Target, a bacterial HigA-family addiction module antidote protein: MRTTSVARTTTESIPRDAASVGPAVHPGEILLEEFLKPLEMTQAAAAKTLGMSTVRLNELVRGKRGVTADTALRLAQLFKTTPQFWMHMQANFDLKAAMVRRRTMKLANRA

Starting design, a 94-residue minibinder: SLEEFLKKRSFILILDDNLLFEVTPGGTLFMVLGGKVFIVDENFVEELSEEDKEKFKKITGIEPEEFLEKFLEIYKKYKKYPPYIIVRLERLFQ

Modelled complex:
């Protein structure tokens, strides 16, 4: 299924509250899989249009760099999304990652 | 071409200050609800908290499970034509 090919990793210890914050998908992965690839747009071309270096764009799509408000505005203009689409996705990813980390600490402390 | 134009952008349906849908060029439906972003796929309902489900039903008038079932039927038919997905969703919520 195409949506399951978006790099959702299987984890055995997802916190019970993980569903309350939505999916833990990095916005860079969504940019690559849902925008760049379907539009047959290269990262170089996208970077040029977005006004950023190809290195910075590559870091974003690889999940090594988050979406800032400035980047969200540029993405929204180029792809006709809302800017909130990107900002909320980044926040959801950050929050879910933090919640998973806190549950892992609780399990280690109980031992 | 018309097909190329339809593929080049996202299409958006706004139902409420706290609920909107976006269909991407990749054909995936995303829901933004109360500052959370969800992928509307087979895992959609299990990703919703009980508060999310209550908010969804209050705004739309239907259960998330019923919505997902009807969306999957729409998607089978219109996955290559994002604006048609939005039109069908709009009718669903009327």
């Amino acid at each position: 299924m195409r949506t399951t090919s978006v790099a959702r990793t299987t984890t055995e210890s997802i916190p019970r509250d993980a569903a309350s914050v939505g999916p833990a998908v990095h916005p860079g992965e969504i940019l690559l899989e849902e925008f760049l690839k379907p539009l047959e747009m290269t990262q170089a071309a996208a970077a040029k249009t977005l006004g950023m270096s190809t290195v910075r764009l590559n870091e974003l799509v690889r999940g090594k760099r988050g979406v800032t408000a400035d980047t969200a505005l540029r993405l929204a203009q180029l792809f006709k999304t809302t800017p909130q689409f990107w900002m909320h996705m980044q926040a959801n990813f950050d929050l879910k990652a933090a919640m998973v980390r806190r549950r892992t600490m609780k399990l280690a402390n109980r031992a | 071409s018309l097909e190329e134009f339809l593929k080049k952008r996202s299409f958006i349906l706004i139902l409420d200050d706290n609920l909107l849908f976006e269909v991407t060029p990749g054909g995936t439906l995303f829901m933004v609800l109360g500052g959370k972003v969800f992928i509307v796929d087979e895992n959609f309902v299990e990703e919703l908290s009980e508060e999310d489900k209550e908010k969804f039903k209050k705004i739309t008038g239907i259960e998330p499970e019923e919505f997902l079932e009807k969306f999957l039927e729409i998607y089978k038919k219109y996955k290559k034509y994002p604006p048609y997905i939005i039109v069908r969703l709009e009718r669903l919520f009327q």

The target site combines helical residues, including acidic Glu34 and nonpolar Ile30, Phe35, Leu39, Phe85 and Met89, with a loop carrying Lys80, Thr81 and Thr82. The binder meets it with strands and loops.

All structures here are modeled, so every binding effect is a prediction rather than a measurement. Each trial mutates the working design, the best binder so far, and is compared with it.

## Trial 1: Three positions

Binder Arg9 touches target Lys80, Phe30 rests against target Ile30, Glu34 and Phe85, and Val32 meets target His88. Weaker or stronger: the binder with Arg9Gly, Phe30Tyr and Val32Thr?

Prediction: Much weaker. The binder cannot be placed reliably. New hydroxyls may suit the largely nonpolar patch poorly, but the mutations' effects cannot be separated.

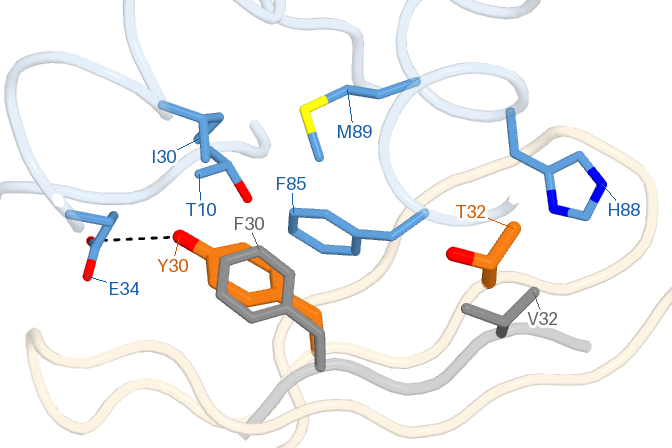
Phe30Tyr and Val32Thr near target Ile30, Phe85 and His88, with old side chains gray, new ones orange and target residues blue. Dashes in these pictures mark polar contacts in a single prediction; the text goes by what most predictions agree on, which may be fewer bonds.

## Trial 2: Charged side chains

Binder Glu22 hydrogen-bonds to target Thr82, and Lys36 to the backbone of target Ser20. True or false: Glu22Asn with Lys36Tyr changes binding very little.

Prediction: False; binding deteriorates sharply. No dependable pose emerges. Shorter asparagine and bulky tyrosine may fail to reproduce those bonds.

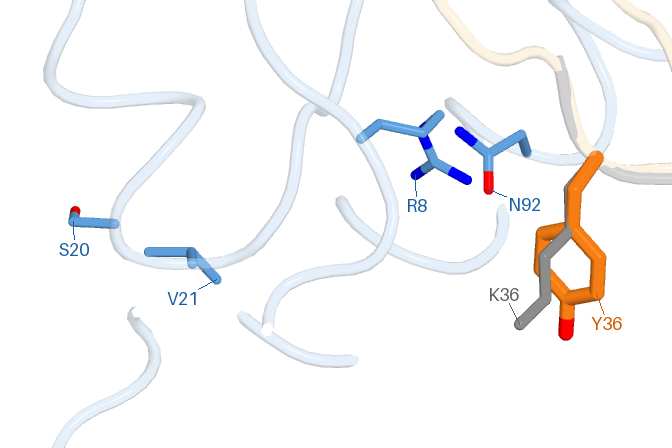
Lys36Tyr near target Ser20, Val21 and Asn92.

## Trial 3: A ring and a charge

Binder Phe38 lies against target Gly22, while Glu42 has no lasting contact. Does Phe38Ala with Glu42Arg improve binding?

Prediction: No, it makes binding worse. The binder's placement becomes uncertain. Removing the ring or reversing the charge could be responsible.

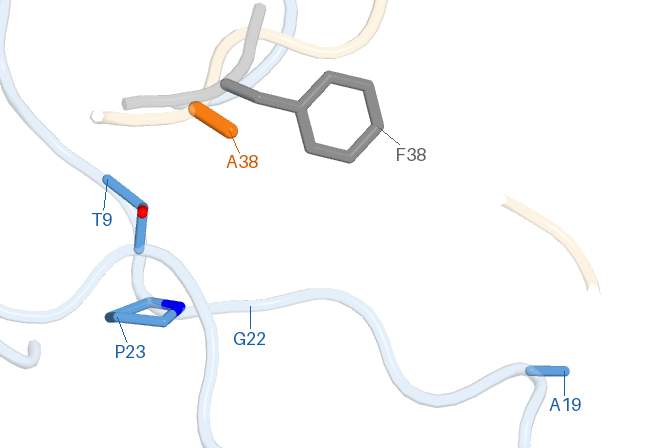
Phe38Ala near target Gly22 and Pro23.

## Trial 4: Proline

Binder Phe38 still meets target Gly22, and loop residue Leu48 has no regular target partner. Weaker or stronger: the binder with Phe38Pro and Leu48Phe?

Prediction: Much weaker. The complex is poorly defined. Proline lacks a backbone NH and may disrupt the fourth strand, though Leu48Phe could contribute.

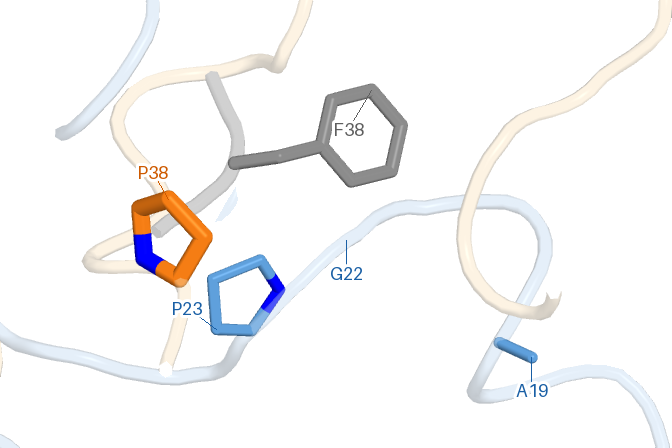
Phe38Pro, overlaid on the earlier pose, near target Gly22 and Pro23.

## Trial 5: Arginine and serines

Binder Ile39 grazes target Pro23 and Val25, Glu47 grazes target Ala19, Gly22 and Pro23, and Ile14 makes no lasting contact. True or false: Ile14Ser, Ile39Arg and Glu47Ser together change binding very little.

Prediction: False; binding improves. Arg39 forms a salt bridge with target Glu34, while neither serine engages the target. The charge pairing is a plausible cause, though not isolated here. All three mutations enter the working design.

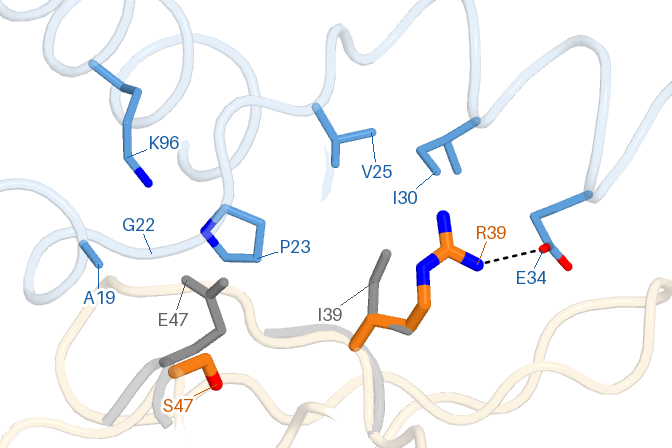
Glu47Ser and Ile39Arg near target Pro23, Val25 and Glu34.

## Trial 6: Near the first helix

Binder Lys8 brushes target Leu39, Leu78 and Phe79. Binder Ser10 shares a backbone hydrogen bond with target Phe79 and touches Thr81. Does Lys8Ile with Ser10Phe improve binding?

Prediction: No, binding worsens. The pose shifts and binder Val32 settles against target His88, but neither new residue holds a contact. Phenylalanine may be too bulky for serine's place.

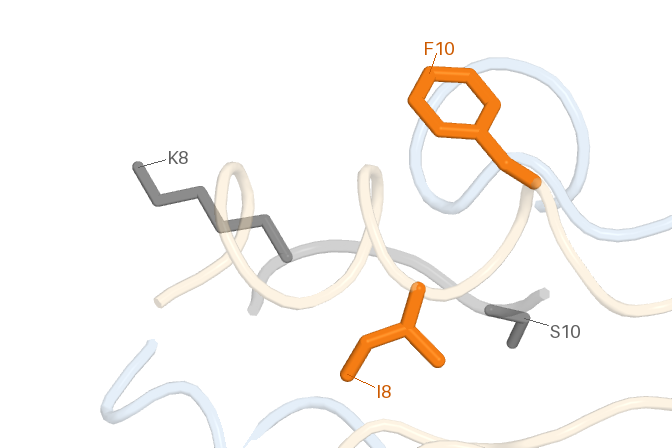
Ser10Phe and Lys8Ile, with the old binder overlaid on the new pose.

## Trial 7: Position 39

Binder Arg39 pairs with target Glu34. Weaker or stronger: the binder with Arg39Leu?

Prediction: Much weaker. No trustworthy pose remains. Leucine cannot form the salt bridge, which suggests that arginine's charge and reach matter here.

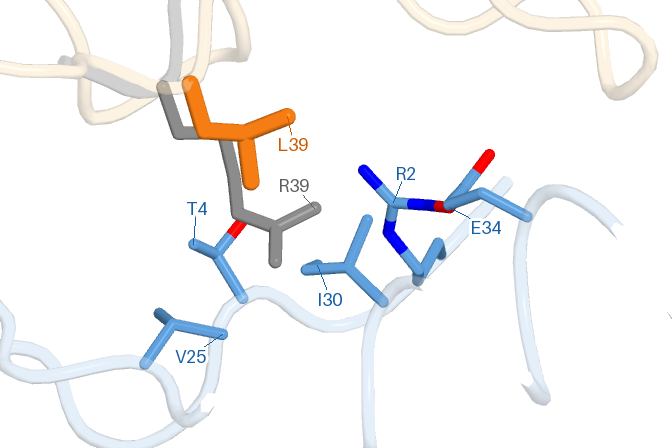
Arg39Leu near target Val25, Ile30 and Glu34.

## Trial 8: The middle strands

Binder Leu20 skims target Thr82, and Val32 now only brushes target Phe85 and His88. True or false: Leu20Gln with Val32Leu changes binding very little.

Prediction: False; binding improves. Leu32 nestles against target Gln84 and Phe85, while Gln20 has no consistent contact. Leucine's extra reach may fill a gap, although Gln20 could also contribute. Both mutations are kept.

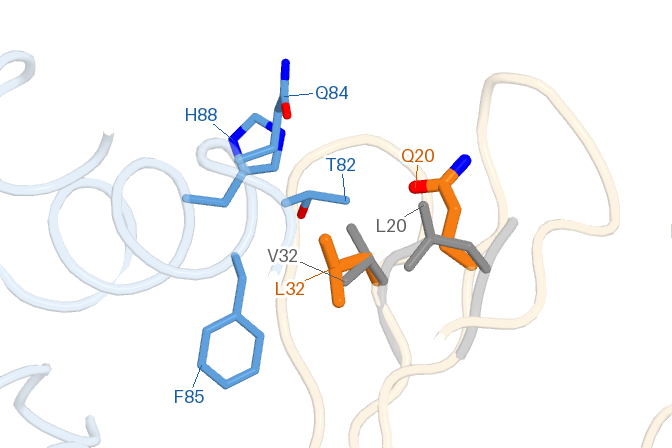
Val32Leu and Leu20Gln near target Thr82, Gln84 and Phe85.

## Trial 9: A helix lysine

Binder Lys7 lightly touches target Leu39. Does Lys7Ser improve binding?

Prediction: No, it's roughly neutral. Serine makes the same glancing contact, so this side chain probably contributes little. The working design keeps Lys7.

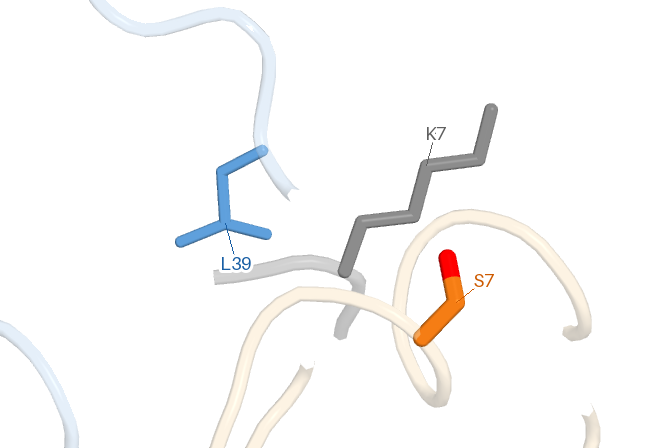
Lys7Ser near target Leu39.

## Trial 10: Glutamines and leucine

Binder Ile12 rests on target Thr81, Gly35 grazes target His88 and Asn92, and Arg39 pairs with target Glu34. Weaker or stronger: the binder with Ile12Gln, Gly35Gln and Arg39Leu?

Prediction: Weaker. In a shifted pose, Gln12 hydrogen-bonds to the backbone of target Lys80, Gln35 skims target His88, and Leu39 meets target Pro23. These contacts apparently do not make up for the lost salt bridge.

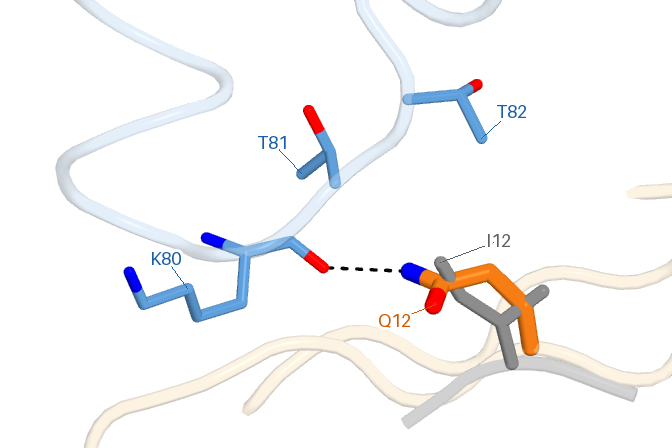
Ile12Gln near target Lys80, Thr81 and Thr82.

## Trial 11: Polar strand residues

Binder Glu22 hydrogen-bonds to target Thr82, while binder Thr24 and Thr28 hydrogen-bond to target Glu34. True or false: Glu22Arg, Thr24Tyr and Thr28Tyr together change binding very little.

Prediction: False; binding deteriorates greatly. The binder finds no convincing position. A reversed charge and large rings probably disrupt closely spaced polar contacts.

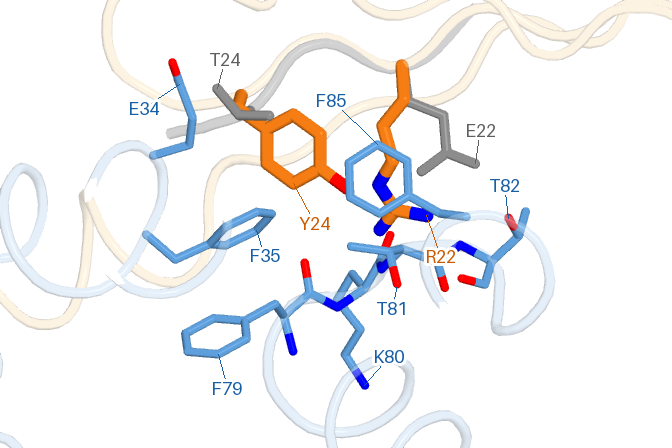
Glu22Arg and Thr24Tyr, overlaid on the earlier pose, near target Glu34 and Thr82.

## Trial 12: A larger ring

Binder Phe30 sits against target Ile30, Glu34, Phe85 and Met89. Does Phe30Trp improve binding?

Prediction: No, binding is about the same. Tryptophan retains those contacts and adds a hydrogen bond to target Glu34. The contacts do not explain why this brings no gain. Phe30 stays.

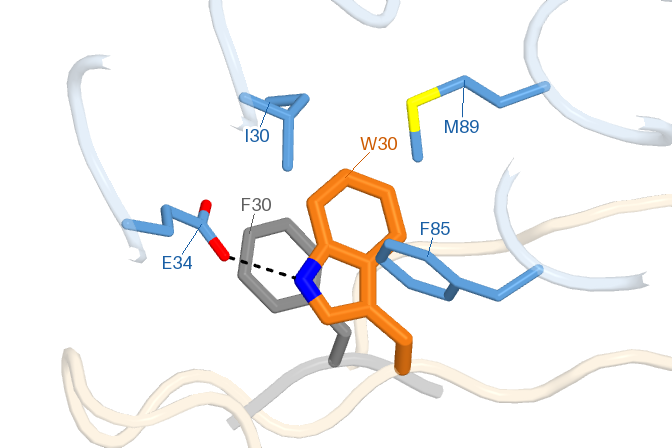
Phe30Trp among target Ile30, Glu34, Phe85 and Met89.

## Trial 13: Three aromatics

Binder Ser10 contacts target Phe79 and Thr81, Thr24 contacts target Glu34 and Phe35, and Lys36 now brushes target Asn92. Weaker or stronger: the binder with Ser10Phe, Thr24Tyr and Lys36His?

Prediction: Much weaker. The pose is unresolved. Crowding at positions 10 and 24 would fit trials 6 and 11, but neither mutation is tested alone.

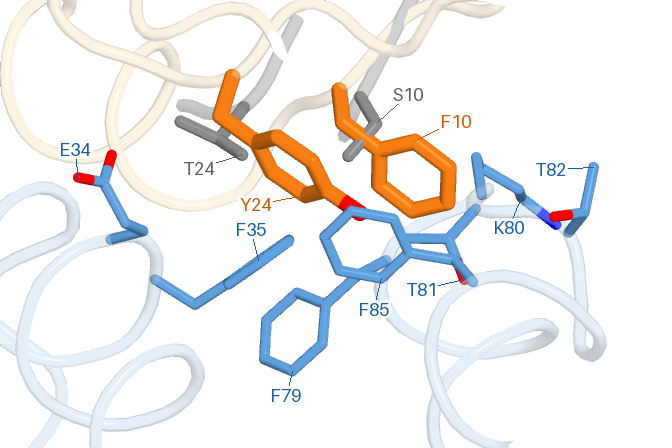
Thr24Tyr and Ser10Phe, overlaid on the earlier pose, near target Glu34, Phe35 and Phe79.

## Trial 14: Loop and strand

Binder Pro25 leans on target Phe35 and Leu39, and Arg39 pairs with target Glu34. True or false: Pro25Ala with Arg39Ile changes binding very little.

Prediction: False; binding deteriorates. Ala25 keeps proline's partners and adds a backbone hydrogen bond with target Glu34. However, the pose shifts, binder Ser10 leaves target Thr81, and Ile39 merely grazes target Thr3 and Val6. The missing salt bridge is again a likely cause.

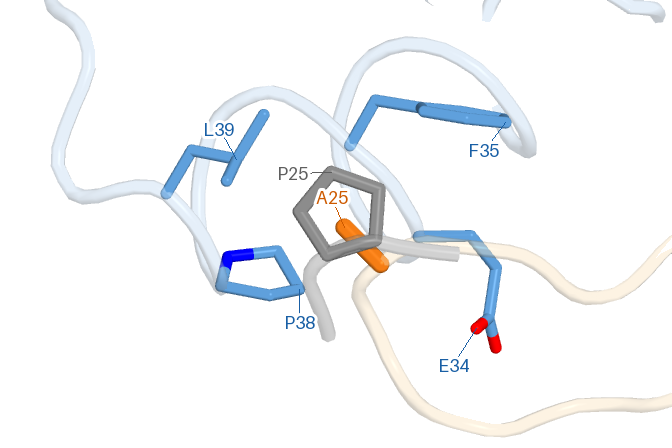
Pro25Ala near target Glu34, Phe35 and Leu39.

## Trial 15: Net charge

Binder Arg9 lies against target Lys80, while Phe38 now lacks a lasting contact. Does Arg9Ile with Phe38Glu improve binding?

Prediction: No, it makes binding far worse. The binder shifts, and its residues 9, 10 and 12 release the target's Phe79 to Thr81 stretch. Binder Tyr84 meets target Lys80, and Glu38 brushes target Lys96. A more negative binder may suit this site poorly, but the cause is uncertain.

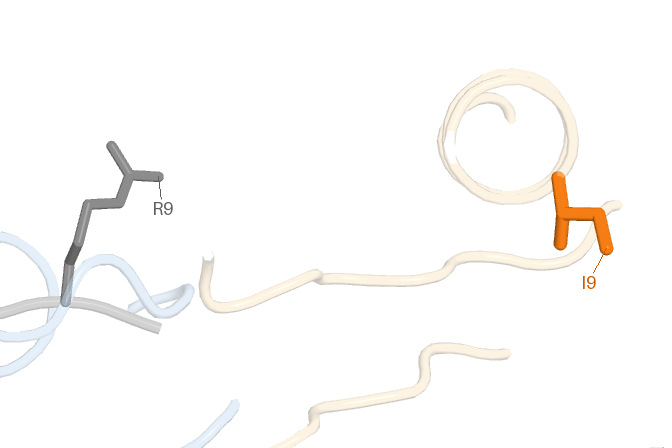
Arg9Ile, with the old binder overlaid on the new pose.

## Trial 16: Position 37

Binder Val37 fits against target His88 and Met89. Weaker or stronger: the binder with Val37Glu?

Prediction: Much weaker. No reliable arrangement is found. Burying a carboxylate in place of nonpolar valine is probably costly, because the charge must shed its water.

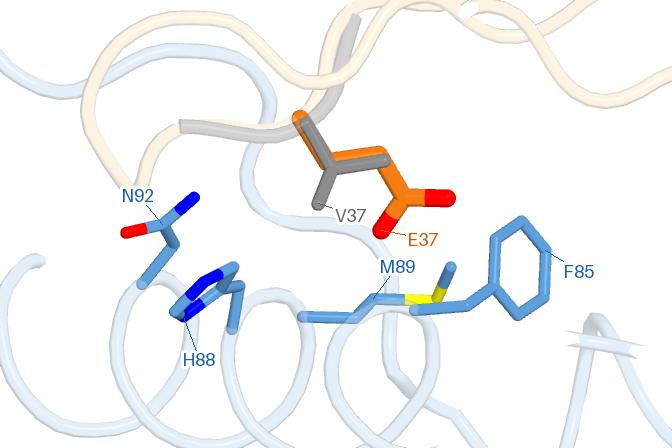
Val37Glu, overlaid on the earlier pose, near target His88 and Met89.

## Trial 17: Aromatic to aliphatic

Binder Phe30 contacts target Ile30, Glu34, Phe85 and Met89. True or false: Phe30Leu changes binding very little.

Prediction: False; binding deteriorates steeply. The binder has no clear placement. Since tryptophan is tolerated, this patch seems to need a broad aromatic surface that leucine cannot supply.

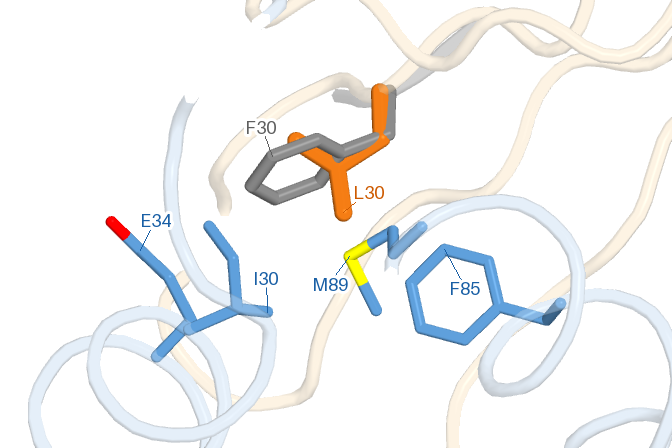
Phe30Leu among target Ile30, Glu34, Phe85 and Met89.

## Trial 18: A loop glycine

Binder Gly26 shares a backbone hydrogen bond with target Glu34. Does Gly26Ala improve binding?

Prediction: Yes. Ala26 keeps the bond and nestles against target Glu34 and Pro38. The pose shifts, separating binder Arg9 and Ser10 from target Phe79 to Thr81, but the added methyl's packing apparently outweighs that loss. The mutation is kept.

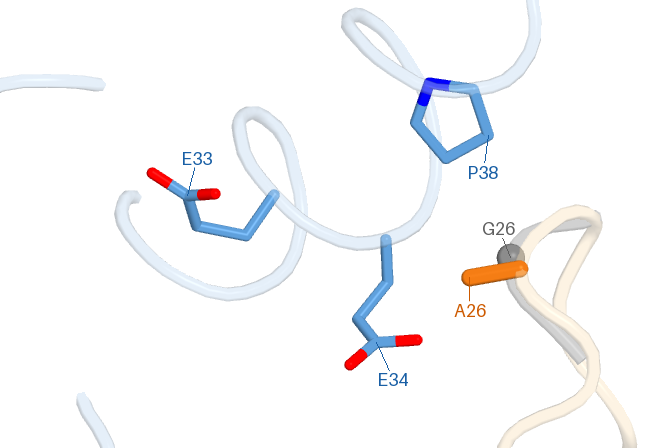
Gly26Ala near target Glu33, Glu34 and Pro38.

## The resulting design

The best design overall: SLEEFLKKRSFILSLDDNLQFEVTPAGTLFMLLGGKVFRVDENFVESLSEEDKEKFKKITGIEPEEFLEKFLEIYKKYKKYPPYIIVRLERLFQ

It carries Ile14Ser, Leu20Gln, Gly26Ala, Val32Leu, Ile39Arg and Glu47Ser. Its predicted binding is far better than the starting design's, and its interface is modeled with confidence.

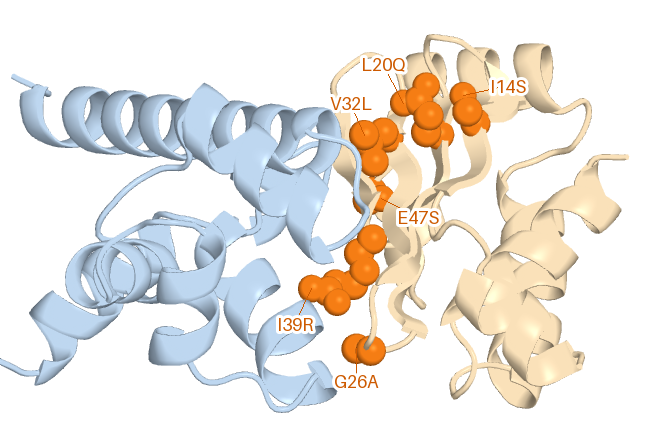
The final complex, with the target pale blue, the binder pale orange and mutated side chains as orange spheres.

## What this target wants

The predictions favor surrounding target Glu34 with binder partners: arginine at 39 for a salt bridge, threonines at 24 and 28 for hydrogen bonds, and alanine at 26 for a backbone bond plus packing against target Pro38. Binder Glu22 supplies another polar anchor at target Thr82.

They also favor fitted nonpolar contacts: phenylalanine or tryptophan at binder position 30 against target Ile30 and Phe85, leucine at 32 against target Gln84 and Phe85, and valine at 37 against target His88 and Met89. Binder Pro25 covers target Phe35 and Leu39, and binder Ile12 covers target Thr81.

The predictions disfavor replacing binder Arg39 with a nonpolar residue, losing the ring at 30, or putting an acid at 37. Bulky rings at 10, 24 and 28 and proline at 38 also look unfavorable, though that evidence comes only from combined mutations.